The target is a ChsH2 rubredoxin-like zinc ribbon domain-containing protein from Nitrososphaerota, possibly just one domain of it.

Target sequence: MNFESELAQGKFFIPECTVCEKIVWPPAEFCNNCMGTVSLKKGDFMGKILEYSVHNEAYFCIVEIENTFRIMAKISEKPHIGQDVKISKCGINNGNYFFQVN

The site lies mostly on beta strands, taking in target residues from E51 to I62, M72, K74, I81 and the stretch from K89 to Q100.

The starting design is an 89-residue minibinder: MKKIEFNGFPFEYMEDFKVLSVGVAKDEETGEILYIRISKELSIFVILDKGDEAFAFLYDEVPEELLEKYGDEIEEAAEIARKLKEELQ

In silico complex, binder last:
Amino acid sequence: MNFESELAQGKFFIPECTVCEKIVWPPAEFCNNCMGTVSLKKGDFMGKILEYSVHNEAYFCIVEIENTFRIMAKISEKPHIGQDVKISKCGINNGNYFFQVN
Amino acid sequence: MKKIEFNGFPFEYMEDFKVLSVGVAKDEETGEILYIRISKELSIFVILDKGDEAFAFLYDEVPEELLEKYGDEIEEAAEIARKLKEELQ
Repeated sequence: MNFESELAQGKFFIPECTVCEKIVWPPAEFCNNCMGTVSLKKGDFMGKILEYSVHNEAYFCIVEIENTFRIMAKISEKPHIGQDVKISKCGINNGNYFFQVN
Repeated sequence: MKKIEFNGFPFEYMEDFKVLSVGVAKDEETGEILYIRISKELSIFVILDKGDEAFAFLYDEVPEELLEKYGDEIEEAAEIARKLKEELQ
């Protein structure tokens, strides 16, 4: 499974069990529900802003992806709670993930 | 929204959502900004904003490189943010 490799190329694909079809987060090789192998799912995944904070006119959100797991992401415009968003930029730097949404 | 200042940095927090952020430091050479955020669920996050990249770490998962550079400031800001949260409740 190549989640971090794809993330380093700016590609956000979601780990999903090939057997039970549950989303596996954090990324792992085996599903914690059924021990099936995990593969990357491509698609336009929906996020919802659960909360946000502001510092120096920059906005940082906790975003719930596919009603399943949460990430922290930067957004350039003032958001509102419950706002639907999509990943617009992502990557990895020294093992640390980063995300932007819009 | 209230505005406060920490280590010479102005920043804001949102009283109506009970989410607090407290500025910690700015690296004048890189322009990166470090701040502490306390969520509604009382999780403490350390955020490193490099402009086009922003990273968030749980308080107890902050990389050693950041602790070496900003550890005293992070601890001080976390204490201030916790106190502000208590005053707002």

Nothing here is measured: every structure and outcome comes from a prediction model. Each mutant is built on the current lead, the best design so far, and compared with it. Mutations are always in the binder, and the other chain's residues are marked as the target's.

Q: The model cannot place the starting design on the target with confidence, so S39, on strand 4, and loop residue K40 have no known partners. What does S39->T/K40->Y do?

A: Predicted binding is weaker, and the start remains the lead. The mutant has no reliable pose either, so contacts cannot say why.

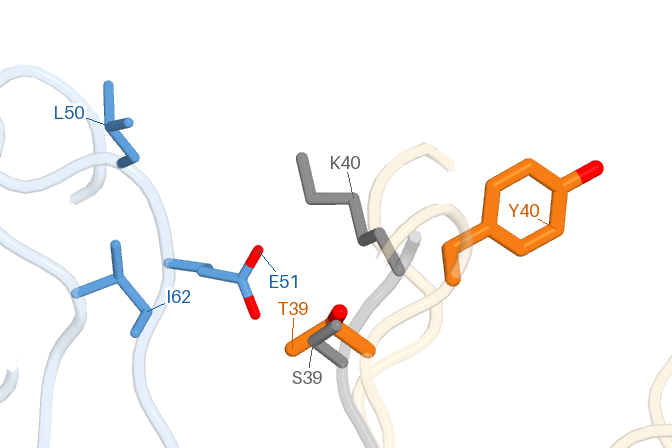
S39->T/K40->Y near target L50, E51 and I62, with old side chains gray, new ones orange and target residues blue. Here and below, any dashes link polar atoms that lie close in one sampled model; the description keeps to bonds found in a majority of the models.

Q: E12, on strand 2, and loop residue E53 also lack defined contacts. How does E12->Y/E53->V fare?

A: By the model, it is less likely to bind. Its placement stays uncertain, leaving the cost of removing these two acids unexplained.

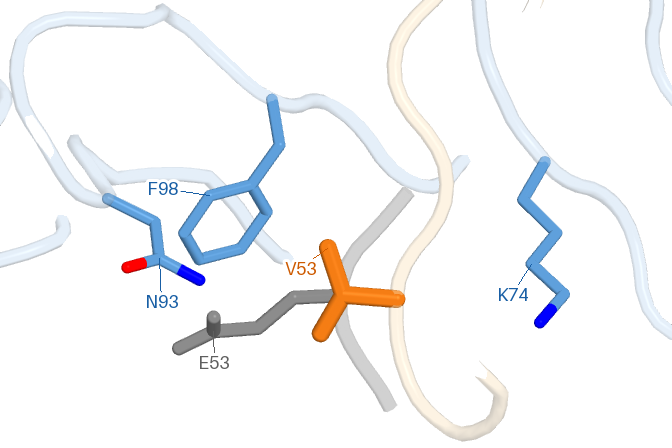
E53->V near target K74, N93 and F98.

Q: V22, on strand 3, and F45, on strand 5, have no established partners. What comes of V22->T/F45->W?

A: Predicted binding is far stronger, and this becomes the current lead. A defined pose emerges, with W45 against target M72 and T22 grazing target H55. The broad indole plausibly suits methionine's flexible, nonpolar side chain, though the two mutations share the credit.

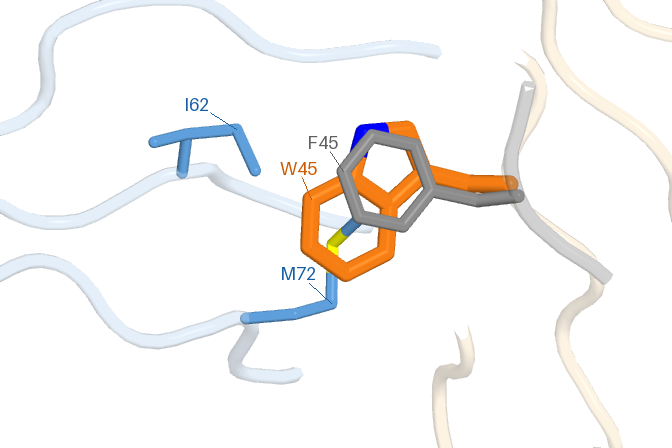
F45->W with target I62 and M72.

Q: E12 now rests on target H55, while D49, on strand 5, touches target F60 and forms a salt bridge with target K74. What about E12->Q/D49->E?

A: This mutant is much less likely to bind, by the model, and the pose dissolves. Both mutations look conservative, but one removes a charge and the other moves a charge outward. Either could upset a close fit.

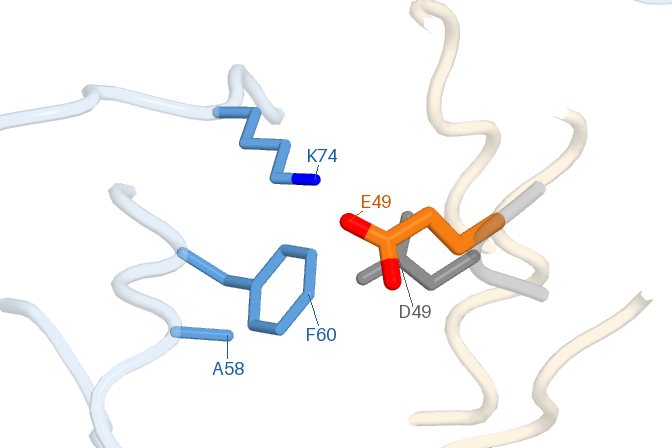
D49->E, laid onto the earlier design's pose, with target A58, F60 and K74.

Q: Loop residue E41 has no lasting target contact, and E53 hydrogen-bonds to target N93 and leans on target F98. What follows from E41->D/E53->V?

A: A much stronger predicted binder results and takes over as lead. D41 still makes no regular contact, and V53 gives up the hydrogen bond but stays on target F98, whose ring may suit a nonpolar neighbour. Elsewhere, binder V19 meets target E51, and binder R37 reaches target Y52 and the backbone of target F60. Binder D52 lets go of target K89, and binder A54 of target K74. E53->V also appeared in an earlier losing mutant, so its companion mutation or background seems to matter.

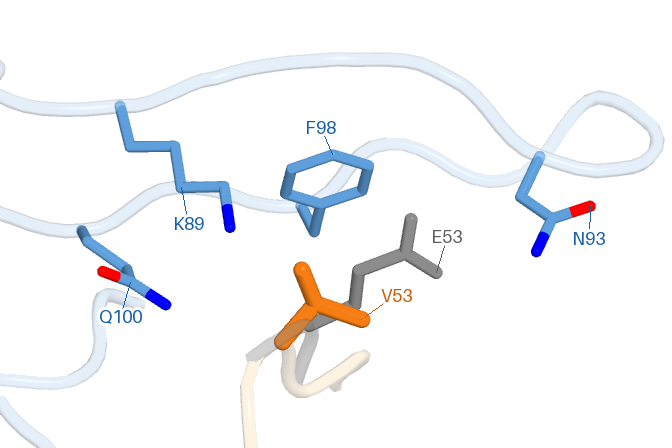
E53->V among target K89, N93, F98 and Q100.

Q: E12 both packs against and hydrogen-bonds to target H55, and F57, on strand 6, lies against target N96. How does E12->S/F57->M compare?

A: Predicted binding is far weaker, with no dependable pose. Serine may be too short to cover the histidine, and methionine lacks phenylalanine's flat face.

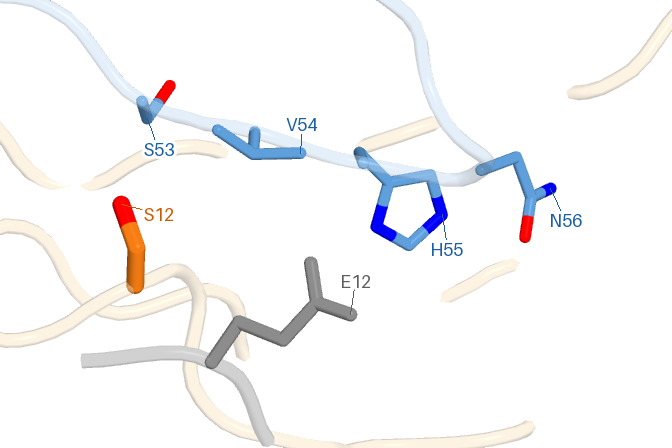
E12->S beside target S53, V54, H55 and N56.

Q: Loop residue F17 touches target E51, Y52 and I81. On strand 3, S21 hydrogen-bonds to the backbone of target V54, and the backbone of G23 bonds to target H55. What happens with F17->Q/S21->I/G23->K?

A: The model finds it more likely to bind, and it becomes the lead. Q17 stays on target Y52 and I81 and adds a hydrogen bond to that tyrosine's backbone. I21 spans target S53, H55 and F60, while K23 keeps the backbone bond. Binder P10 and E12 gain hydrogen bonds to target H55 and N56 respectively, though binder R37 leaves target Y52. Isoleucine filling space beside two rings is a plausible benefit, but no mutation is isolated.

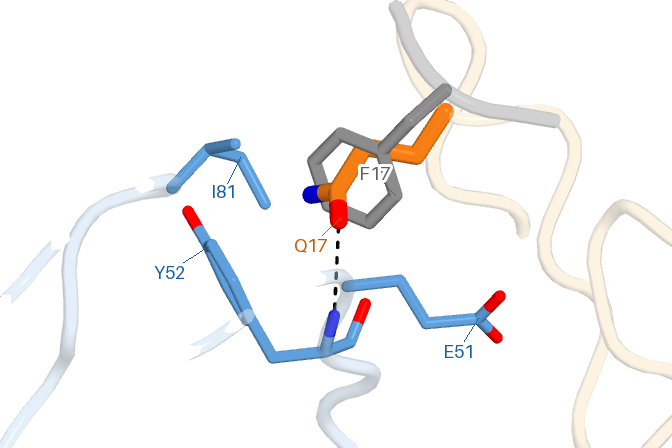
F17->Q with target E51, Y52 and I81.

Q: On strand 4, R37 forms a salt bridge with target E51, hydrogen-bonds to target S53 and the backbone of target F60, and packs against target S53 and M72. S39 also hydrogen-bonds to target E51. What is the effect of R37->A/S39->N?

A: Predicted binding is much weaker, and the binder can no longer be placed reliably. Alanine has neither arginine's reach nor its charge, so losing that network is the likeliest cause.

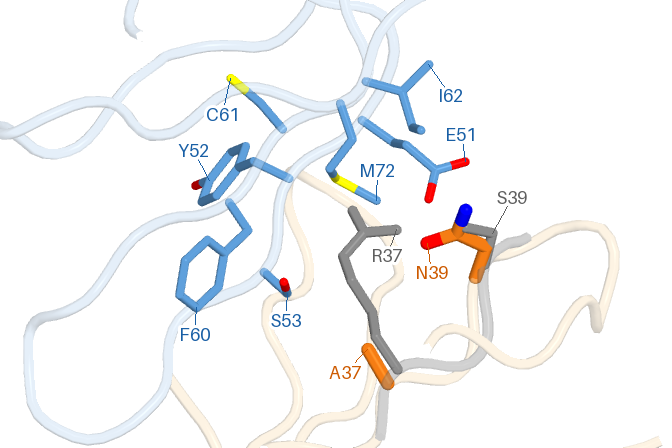
R37->A/S39->N, laid onto the earlier design's pose, with target E51, S53, F60 and M72.

Q: Loop residue P63 brushes target N96, and E65, on helix 1, brushes target N94 and N96. Where does P63->L/E65->V land?

A: It is far less likely to bind, by the model. L63 packs against target N96 and V65 makes no lasting contact, while distant hydrogen bonds from binder E12, K23 and R37 disappear. Local contacts explain little; perhaps proline's rigidity helps hold the binder in shape.

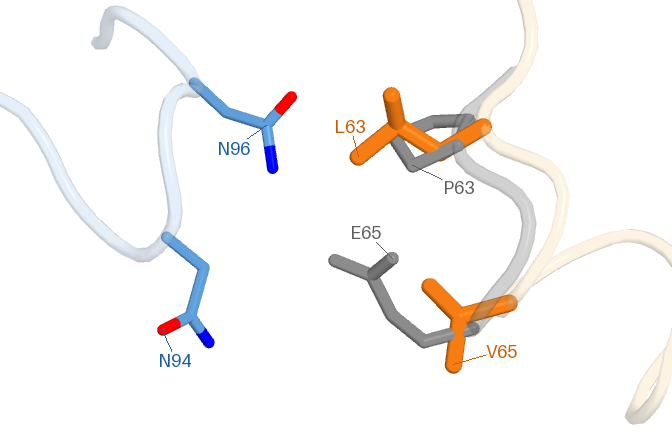
P63->L/E65->V near target N94 and N96.

Q: R37 has its network around target E51 and S53, and W45 covers target I62 and M72. What does R37->F/W45->Y bring?

A: Weaker predicted binding. F37 packs against target S53, I62 and M72, Y45 keeps tryptophan's partners, and binder I47 reaches target M72. However, arginine's polar bonds are gone, as are hydrogen bonds from binder E12 and K23. Extra nonpolar contact apparently does not make up for them.

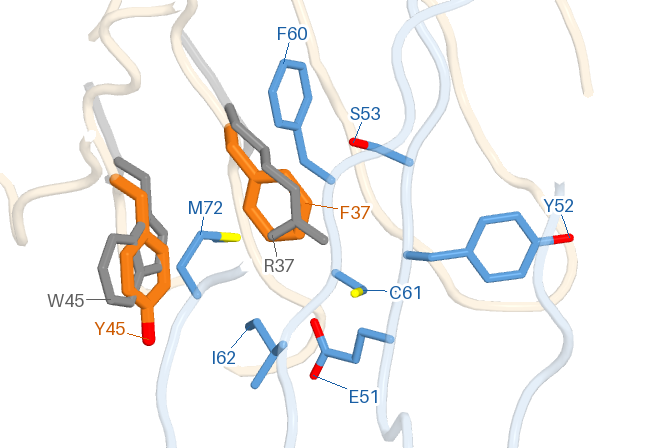
R37->F/W45->Y with target E51, S53, F60, I62 and M72.

Q: D49 touches target F60 and pairs with target K74, while E65 skims target N94 and N96. How does D49->E/E65->S do?

A: Predicted binding is essentially unchanged, and the lead stays. E49 keeps the salt bridge but leaves target F60, and S65 has no regular partner. Binder A54 picks up target F60, and binder D52 pairs with target K89. Either acid seems workable at 49 here, which casts suspicion on E12->Q in the earlier pairing, albeit on a different background.

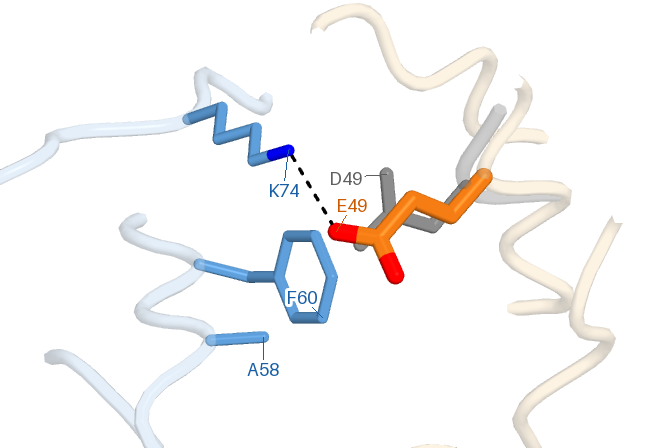
D49->E with target A58, F60 and K74.

Q: I21 lies across target S53, H55 and F60, and V53 sits against target K89 and F98. What results from I21->V/V53->A?

A: By the model, the mutant is much less likely to bind. V21 no longer reaches target F60, and A53 loses target K89. Binder W45 also slips off target I62, and binder R37 loses its bond to the target backbone. Trimming both side chains probably loosens the packing.

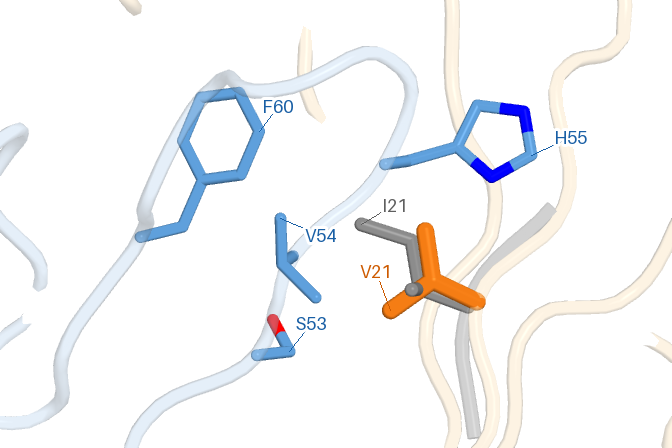
I21->V with target S53, V54, H55 and F60.

Q: Q17 contacts target Y52 and I81, with a bond to the tyrosine's backbone, and V53 touches target K89 and F98. What about Q17->F/V53->R?

A: It is about as likely to bind, by the model, so the lead is kept. F17 retains the packing without the hydrogen bond, and R53 stays on target F98 while bonding to target N93. Both positions appear tolerant, hinting that the earlier triple mutant owed more to 21 or 23.

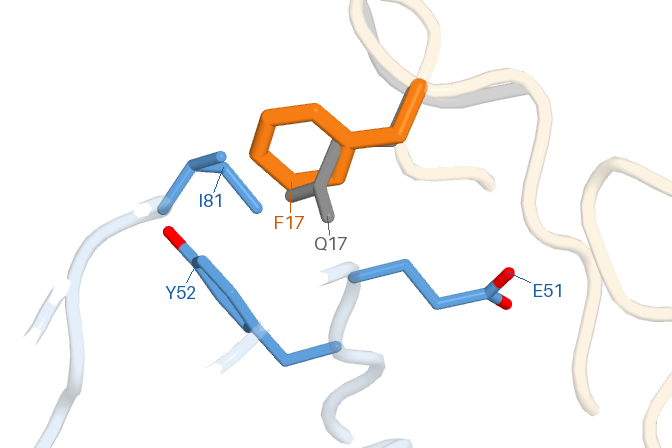
Q17->F with target E51, Y52 and I81.

Q: R37 bridges to target E51, I47 on strand 5 rests on target F60, and P63 grazes target N96. How does R37->Q/I47->S/P63->A turn out?

A: Predicted binding is far weaker, and no trustworthy pose remains. Glutamine cannot form the salt bridge, serine offers a phenyl ring little surface, and alanine frees the loop. Any of these may contribute.

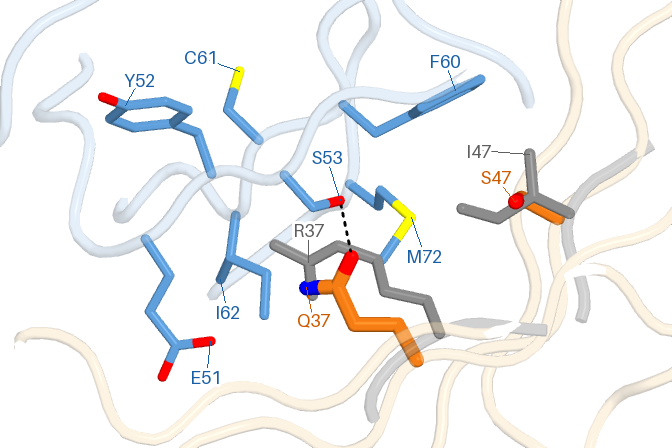
R37->Q/I47->S with target E51, S53, F60, I62 and M72.

Q: Y35, on strand 4, lies against target H55 and F60, and S39 hydrogen-bonds to target E51. What does Y35->A/S39->A do?

A: The model rates it far less likely to bind and cannot settle on a pose. Removing an aromatic ring and a hydrogen-bonding hydroxyl presumably weakens two parts of the interface at once.

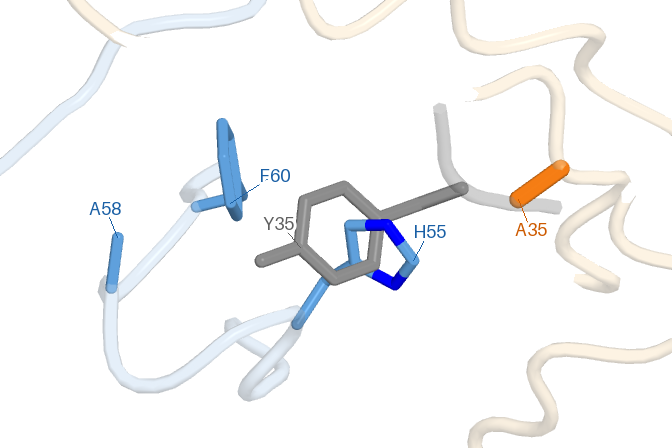
Y35->A with target H55, A58 and F60.

Q: E12 touches target H55 and bonds to the backbone of target N56, K23's backbone bonds to target H55, and S39 bonds to target E51. What comes of E12->W/K23->H/S39->Y?

A: Much weaker predicted binding, again without a clear pose. Three new rings may crowd places where slimmer residues make hydrogen bonds.

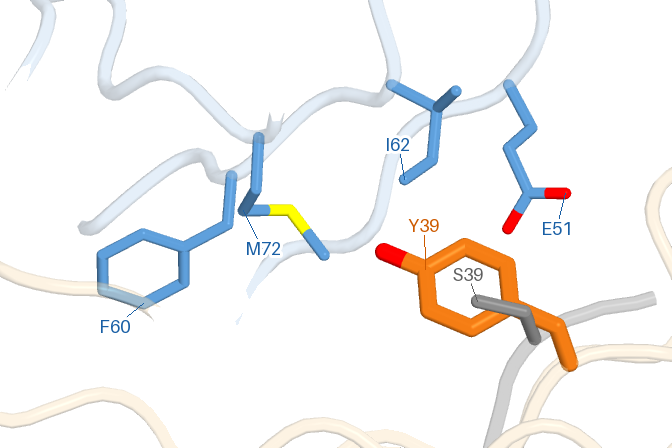
S39->Y, laid onto the earlier design's pose, with target E51, F60, I62 and M72.

Q: E12 engages target H55 and N56, Q17 meets target Y52 and I81, and A56, on strand 6, touches target M72. How does E12->A/Q17->F/A56->L compare?

A: It is far less likely to bind, by the model. A12 only skims target V54 and H55, F17 packs against target E51, Y52 and I81, and L56 stays on target M72. Binder V19 loses its contacts, and binder R37 its bond to the target backbone. Since F17 was tolerated before, the lost glutamate or the bulkier leucine is the more likely cause.

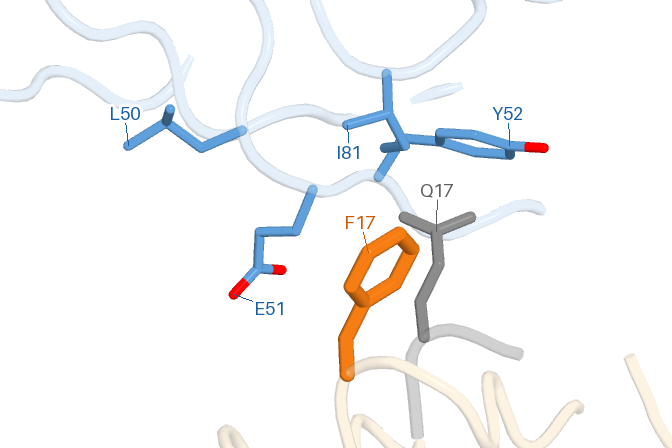
Q17->F with target L50, E51, Y52 and I81.

The best design overall carries V22->T/F45->W, E41->D/E53->V and F17->Q/S21->I/G23->K. It has a confidently modelled interface and far stronger predicted binding than the start.

Final sequence: MKKIEFNGFPFEYMEDQKVLITKVAKDEETGEILYIRISKDLSIWVILDKGDVAFAFLYDEVPEELLEKYGDEIEEAAEIARKLKEELQ

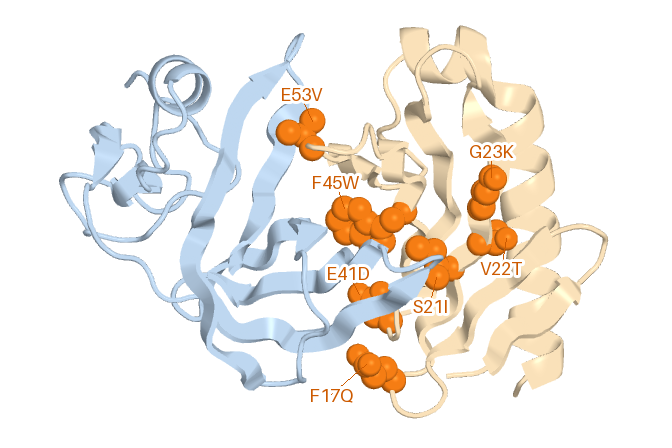
The whole final complex, with the target pale blue, the binder pale orange and side chains that differ from the start as orange spheres.

For this target, the predictions favor nonpolar packing framed by specific polar bonds, although mutations always came in groups and individual roles are inferred. Target H55 and F60 suit a substantial aliphatic side chain at binder 21 and an aromatic at 35, with I47 also covering that phenylalanine. Target I62 and M72 suit a large ring such as binder W45. Target E51 is best met by arginine at 37 and a small hydroxyl at 39, target K74 by an acid at 49, and target H55 and N56 by glutamate at 12. Binder F55 and F57 cover the region around target N96.

Positions 17 and 53 allow more freedom, with glutamine or phenylalanine beside target Y52, and valine or arginine against target F98. The predictions argue against shrinking the packing residues, trading R37 for an uncharged side chain, or replacing E12, S39 or P63, since every mutant that did so fared worse.